The target is an SMI1/KNR4 family protein from Streptomyces.

Target sequence: MTLSDNEIEQPFQDAGFEVFGRFPASEPSATKAFNRVMNVAAKPIDKIPCDELDAVDKVNKAWVTRARNSGVLTGDGSFLAIGSLDYGWLRLRLTSAANIFALEQPDGDLLFIARSFSGHRVCAVSREGSEYWILEEEFLPGGS

Starting minibinder: MEEKELKEEIKERFEALLRIGYIQLRDSEEFREIFKGVTSGLSPEEKEELREFAREFLEEKRKQ

All structures here are computed rather than measured, so read every effect on binding as a prediction.

Problem. The starting binder has no reliable pose, so neither its loop residue Q24 nor V38 in helix 2 has known contacts. Would Q24V+V38I count as an affinity-maturing change?

Solution. No, predicted affinity stays about flat. The mutant also lacks a convincing pose, so no contacts explain the result. The starting design remains the incumbent.

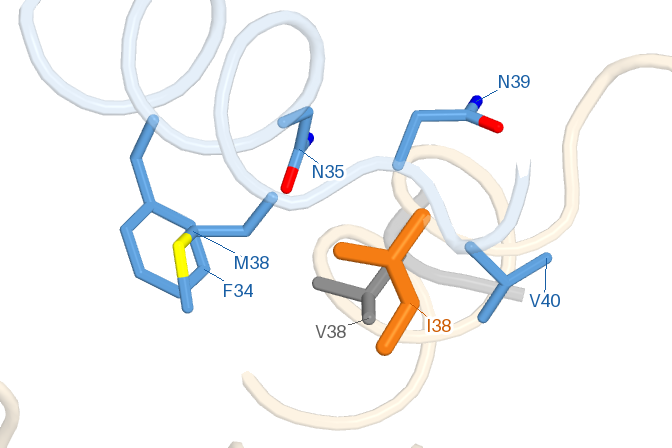
V38I near target F34, M38 and V40, with the old side chain gray, the new one orange and target residues blue. Only one of the repeated predictions is pictured each time, with dashes for its possible hydrogen bonds; some don't hold up in repeat predictions, and the text doesn't count them.

Problem. Binder E9 in helix 1 and Y22 in the following loop likewise have no established partners. Characterise the effect of E9K+Y22W on binding.

Solution. Favourable: predicted binding improves greatly, and this mutant becomes the incumbent. K9 rests against target V40. W22 packs among target F34, I82, S84, L85, L111 and I113 and hydrogen-bonds to the backbone of G83. The large indole probably anchors the binder in this mostly hydrophobic patch, though the swaps are not tested separately.

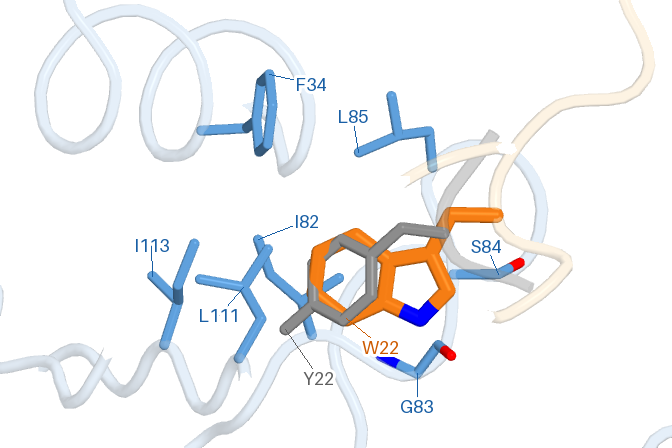
Y22W among target F34, I82, G83, L85 and L111.

Problem. Binder R19 in helix 1 forms salt bridges with target D107 and D109, while the backbone of loop residue S40 hydrogen-bonds to target N39. What happens to affinity with R19Q+S40A?

Solution. Predicted affinity falls, and the incumbent stays. A40 keeps the backbone bond. Q19 touches and hydrogen-bonds to D107, but a neutral amide cannot form salt bridges, which is the likely cost. Binder V38 also loses its packing on target N35.

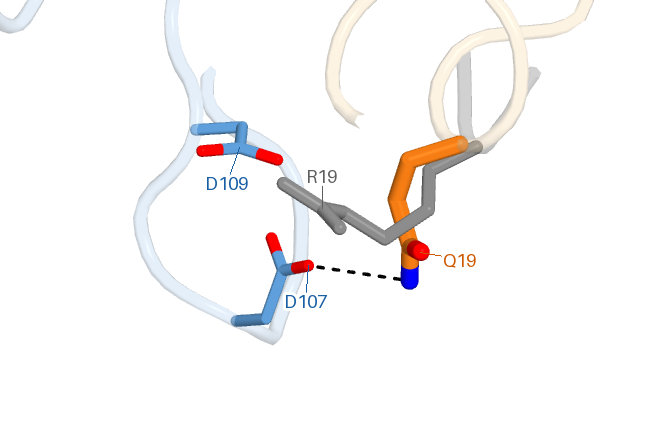
R19Q beside target D107 and D109.

Problem. Binder R13 in helix 1 packs on target M38, hydrogen-bonds to its backbone and pairs with target E128. Binder E33 in helix 2 touches target T31. Does R13Q+E33Y mature affinity?

Solution. No, it sharply erodes predicted affinity and is discarded. The mutant has no dependable pose. Glutamine lacks the charge and reach that let arginine serve both target residues, though the bulky Y33 may share the blame.

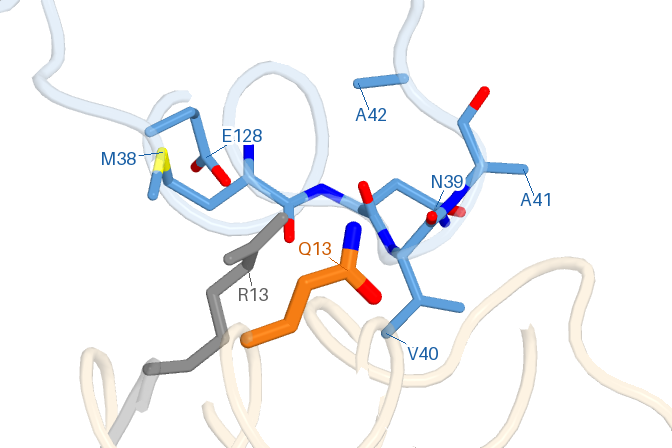
R13Q laid onto the incumbent's pose, near target M38 and E128.

Problem. Binder K9 lies against target V40, and R19 pairs with target D107 and D109. How would you characterise the effect of K9I+R19H?

Solution. Unfavourable: modelled binding suffers badly, so the incumbent stands. I9 still touches V40, and binder I10 now does too. H19 packs on target Q105, D107 and D109 without salt bridges. Histidine is mostly neutral, so this acidic loop probably needs charge as well as contact. Losing the lysine may also matter.

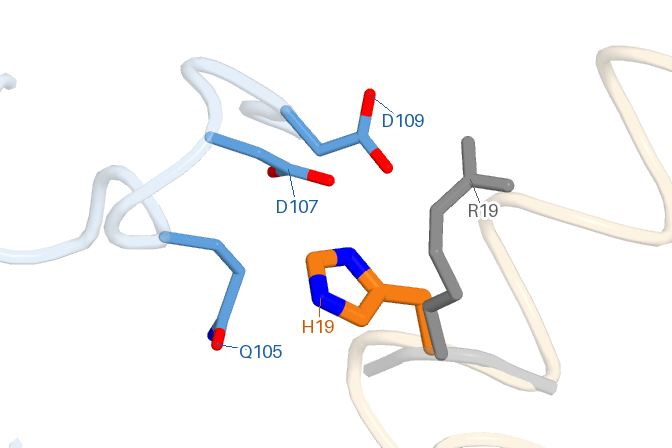
R19H against target Q105, D107 and D109.

Problem. Binder L17 in helix 1 packs on target F34, and loop residue I23 on target L85. What happens to affinity when L17M+I23F is introduced?

Solution. Computed affinity falls steeply, and the swaps are dropped. No trustworthy pose remains. Both residues stay hydrophobic, so shape may be the trouble: methionine is longer and more flexible, and phenylalanine is bulkier.

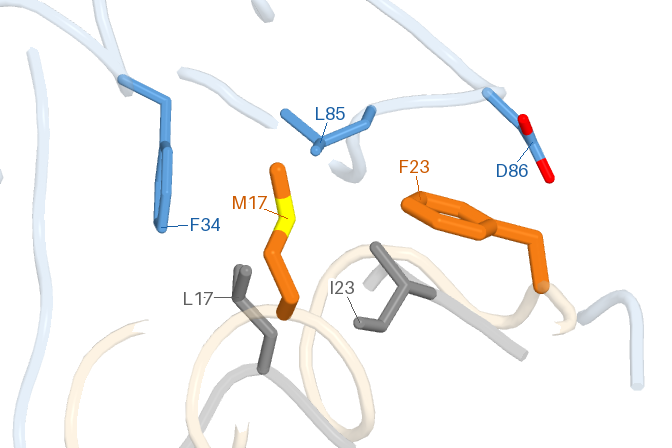
L17M and I23F near target F34, L85 and D86.

Problem. Binder L17 touches target F34, while I20, also in helix 1, packs on target Q105 and L111. Would L17I+I20R be considered affinity-maturing?

Solution. Yes, predicted affinity matures markedly, and this mutant is the new incumbent. I17 keeps the F34 contact. R20 gives up L111 but retains Q105 and forms a salt bridge with target D109. Elsewhere, binder K9 pairs with target E128, I10 reaches target V40 and R19 adds Q105. W22 loses target I113, and binder E30 no longer sits near the like-charged target D86. Better charge matching plausibly explains the gain, although neither swap can take sole credit.

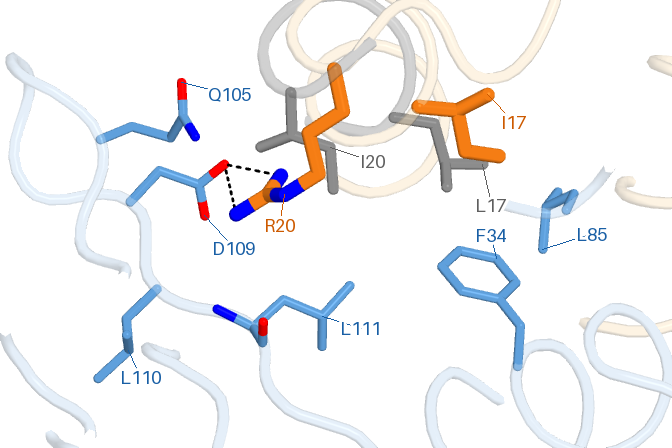
I20R and L17I with target F34, Q105, D109 and L111.

Problem. Binder I10 in helix 1 packs on target V40, and I23 on target L85. Characterise the effect of I10V+I23N on binding.

Solution. Unfavourable: predicted binding is much weaker, and the incumbent is kept. The shorter V10 only grazes V40. N23 leaves L85 and just brushes target D86, while binder R19 loses its packing on target D107. Thinner hydrophobic coverage at both sites is the likely cause.

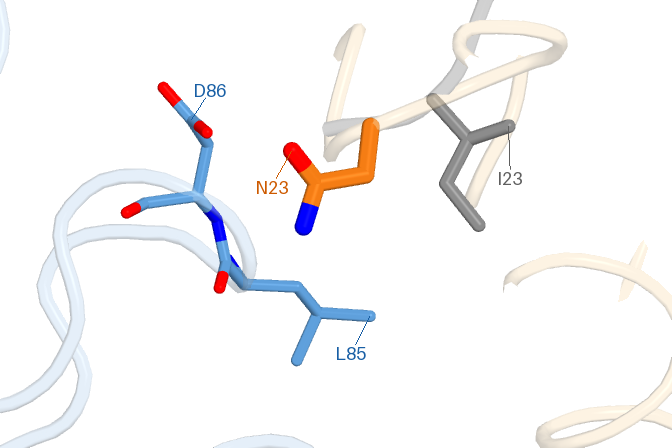
I23N beside target L85 and D86.

Problem. In binder helix 2, E33 touches target T31 and the backbone of G37 hydrogen-bonds to target N39. What does E33M+G37S do to affinity?

Solution. Modelled affinity falls a long way, and the mutant is set aside. Its pose is uncertain. Glycine may allow a close approach or a backbone shape that serine hinders, but the contacts cannot separate this from an effect of M33.

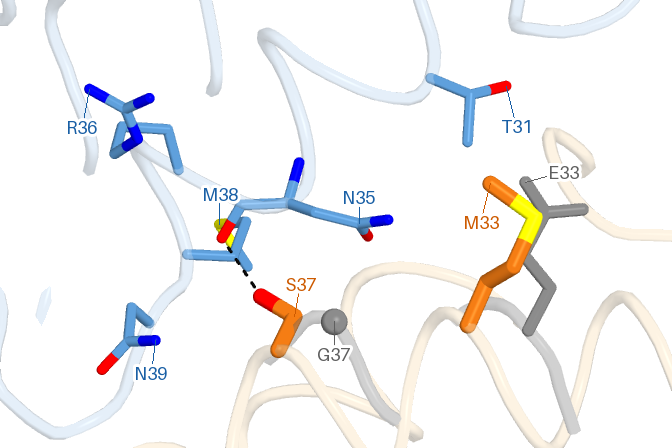
G37S and E33M near target T31, N35, M38 and N39.

Problem. Binder I23 packs on target L85, whereas T39 in helix 2 only skims target N39 and V40. Is I23N+T39L an affinity-maturing change?

Solution. No, predicted affinity erodes severely, leaving the incumbent in place. The mutant finds no convincing pose. Both mutants carrying N23 fare poorly, which suggests that L85 prefers a nonpolar neighbour. The effect of L39 is unresolved.

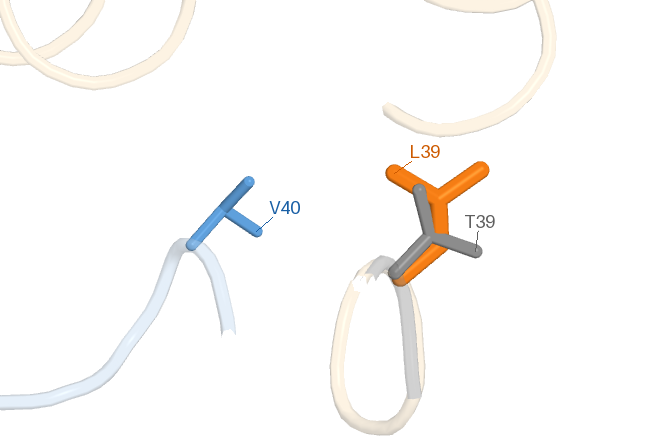
T39L next to target V40.

Problem. Binder L6 in helix 1 packs on target V40, and R13 engages target M38 and E128. Characterise the effect of L6E+R13K.

Solution. Unfavourable: computed binding suffers greatly, and neither swap is kept. The pose becomes unreliable. E6 brings a charge to a hydrophobic contact. K13 stays positive but lacks the branched guanidinium group that can bond to a backbone and a carboxylate at once. Either could be responsible.

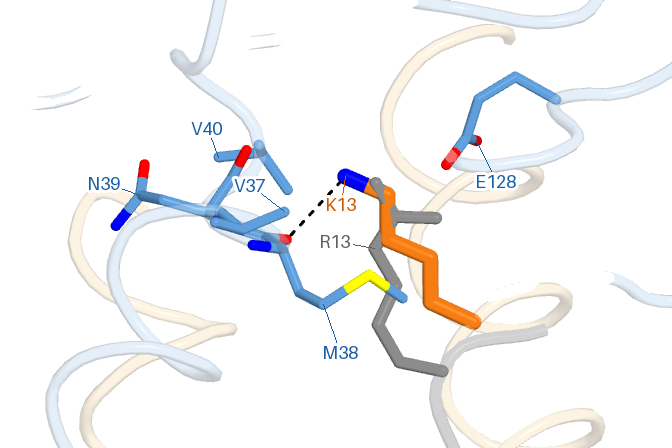
R13K near target M38, N39 and E128.

Problem. Binder R20 touches target Q105 and pairs with D109. Binder V38 packs on target N35 and M38, and its backbone hydrogen-bonds to target N39 and V40. What happens to affinity with R20V+V38T?

Solution. Predicted affinity falls sharply, so the incumbent stays. V20 touches only target L111, and the more polar T38 keeps M38 and the V40 bond but loses N35 and N39. Binder K9 loses its salt bridge to target E128, and R19 loses packing on Q105 and D107. New hydrogen bonds from binder R13 and S40 to N39 apparently cannot make up for the lost charge pairing and packing.

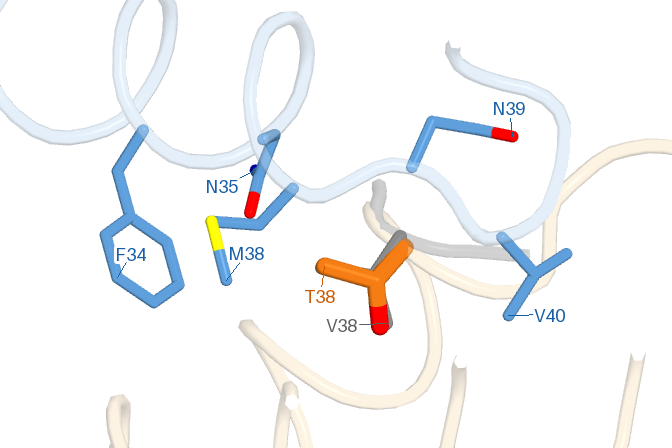
V38T among target N35, M38, N39 and V40.

Problem. Binder K9 both packs on target V40 and pairs with target E128, while I23 rests on target L85. Would K9I+I23V mature affinity?

Solution. No, it strongly erodes modelled affinity and is rejected. I9 and V23 keep their hydrophobic partners, but the E128 salt bridge disappears, as does binder R19's packing on target D107. Lysine probably suits this site because its stem covers valine while its tip reaches glutamate. The smaller V23 may add to the loss.

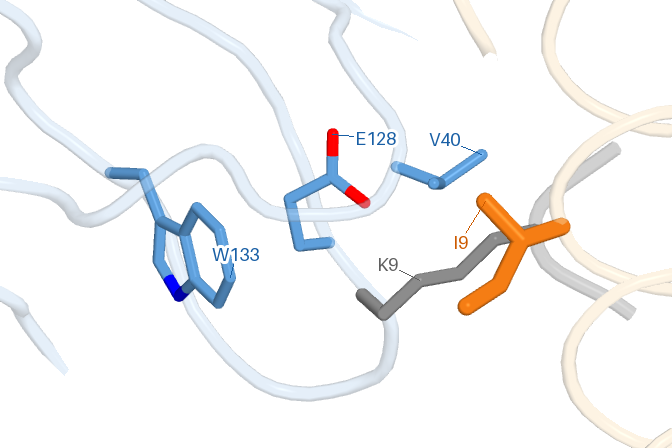
K9I near target V40, E128 and W133.

Problem. Binder W22 sits among target F34, I82, S84, L85 and L111, and loop residue L42 packs on target V40. Characterise the effect of W22Y+L42V on binding.

Solution. Unfavourable: predicted binding is far poorer, and the incumbent holds. As with the starting design, which also has Y22, there is no reliable pose. This supports tryptophan as an anchor that the smaller tyrosine cannot replace, although shortening L42 clouds the comparison.

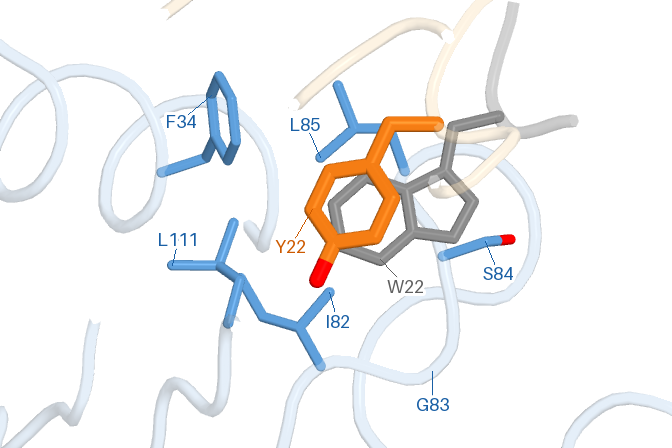
W22Y among target F34, I82, L85 and L111.

Problem. Binder L6 and L42 both pack on target V40. What happens to affinity when L6F+L42F is introduced?

Solution. Computed affinity falls heavily, and both leucines stay. The mutant has no settled pose. Rigid aromatic rings may crowd V40 or disturb the binder's own packing.

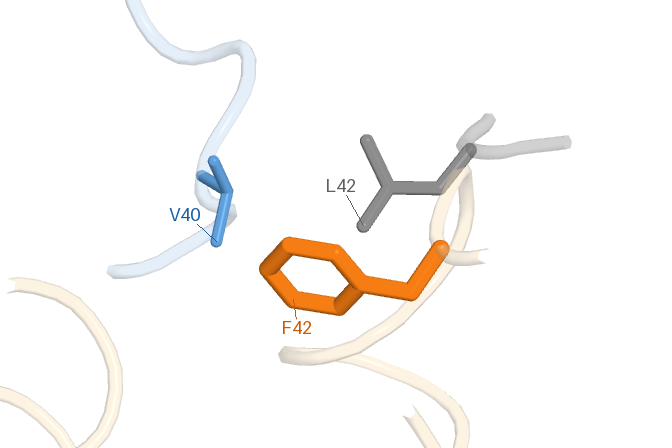
L42F beside target V40.

Problem. Binder R20 meets target Q105 and D109, and L42 meets target V40. Does R20K+L42S qualify as affinity-maturing?

Solution. No, predicted affinity erodes drastically, and the incumbent is unchanged. No dependable pose emerges. The small, polar S42 probably uncovers V40, and lysine may not reproduce arginine's bonding geometry despite sharing its charge.

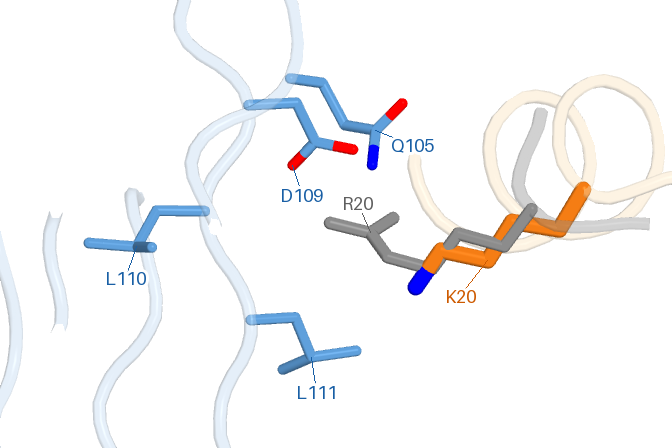
R20K laid onto the incumbent's pose, near target Q105 and D109.

Problem. Binder I17 packs on target F34, while loop residue R26 has no steady target contact. Characterise the effect of I17A+R26E.

Solution. Unfavourable: predicted binding suffers, though less than with most other mutants, and the incumbent remains. A17 scarcely reaches F34, and E26 has no lasting partner either. Lost packing is the simplest explanation, but reversing a charge could also hurt from a distance on this acidic target.

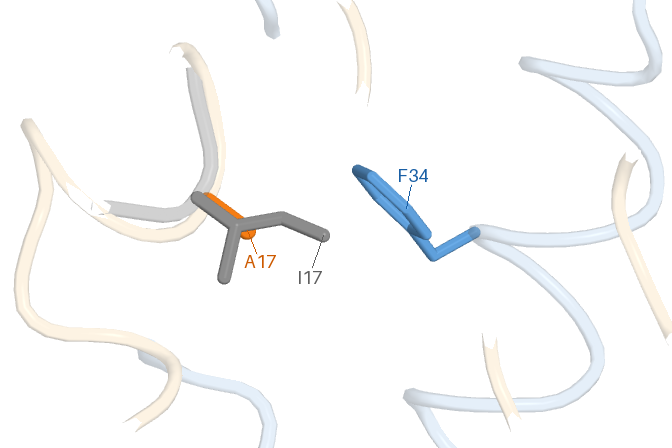
I17A beside target F34.

The best design overall carries E9K+L17I+I20R+Y22W. It has a confidently modelled interface and is predicted to bind far better than the starting binder.

Final sequence: MEEKELKEKIKERFEAILRRGWIQLRDSEEFREIFKGVTSGLSPEEKEELREFAREFLEEKRKQ

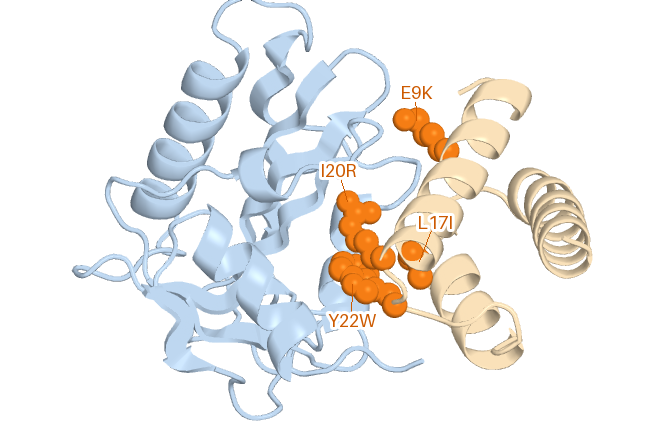
The whole final complex, with the target pale blue, the binder pale orange and side chains that differ from the start as orange spheres.

Because the swaps come in pairs, the lessons for single positions are inferences. The predictions favor tryptophan at binder position 22, in the hydrophobic patch formed by target F34, I82, L85 and L111. Branched aliphatic residues flank it, with isoleucine or leucine at 17 against F34 and isoleucine at 23 against L85. Target V40 is best served by binder L6, I10 and L42. Binder G37, V38 and S40 supply backbone hydrogen bonds to the target's N39–V40 loop, and V38 also packs on target N35 and M38.

Around these contacts, the predictions favor long, positive side chains: binder R19 and R20 at the loop bearing target D107 and D109, and binder K9 and R13 at target E128, with R13 also holding the backbone of target M38. They argue against neutralising these positions or assuming that lysine can replace arginine. They also argue against shrinking the hydrophobic contacts, making them polar, or trading the aliphatic ones for phenylalanine.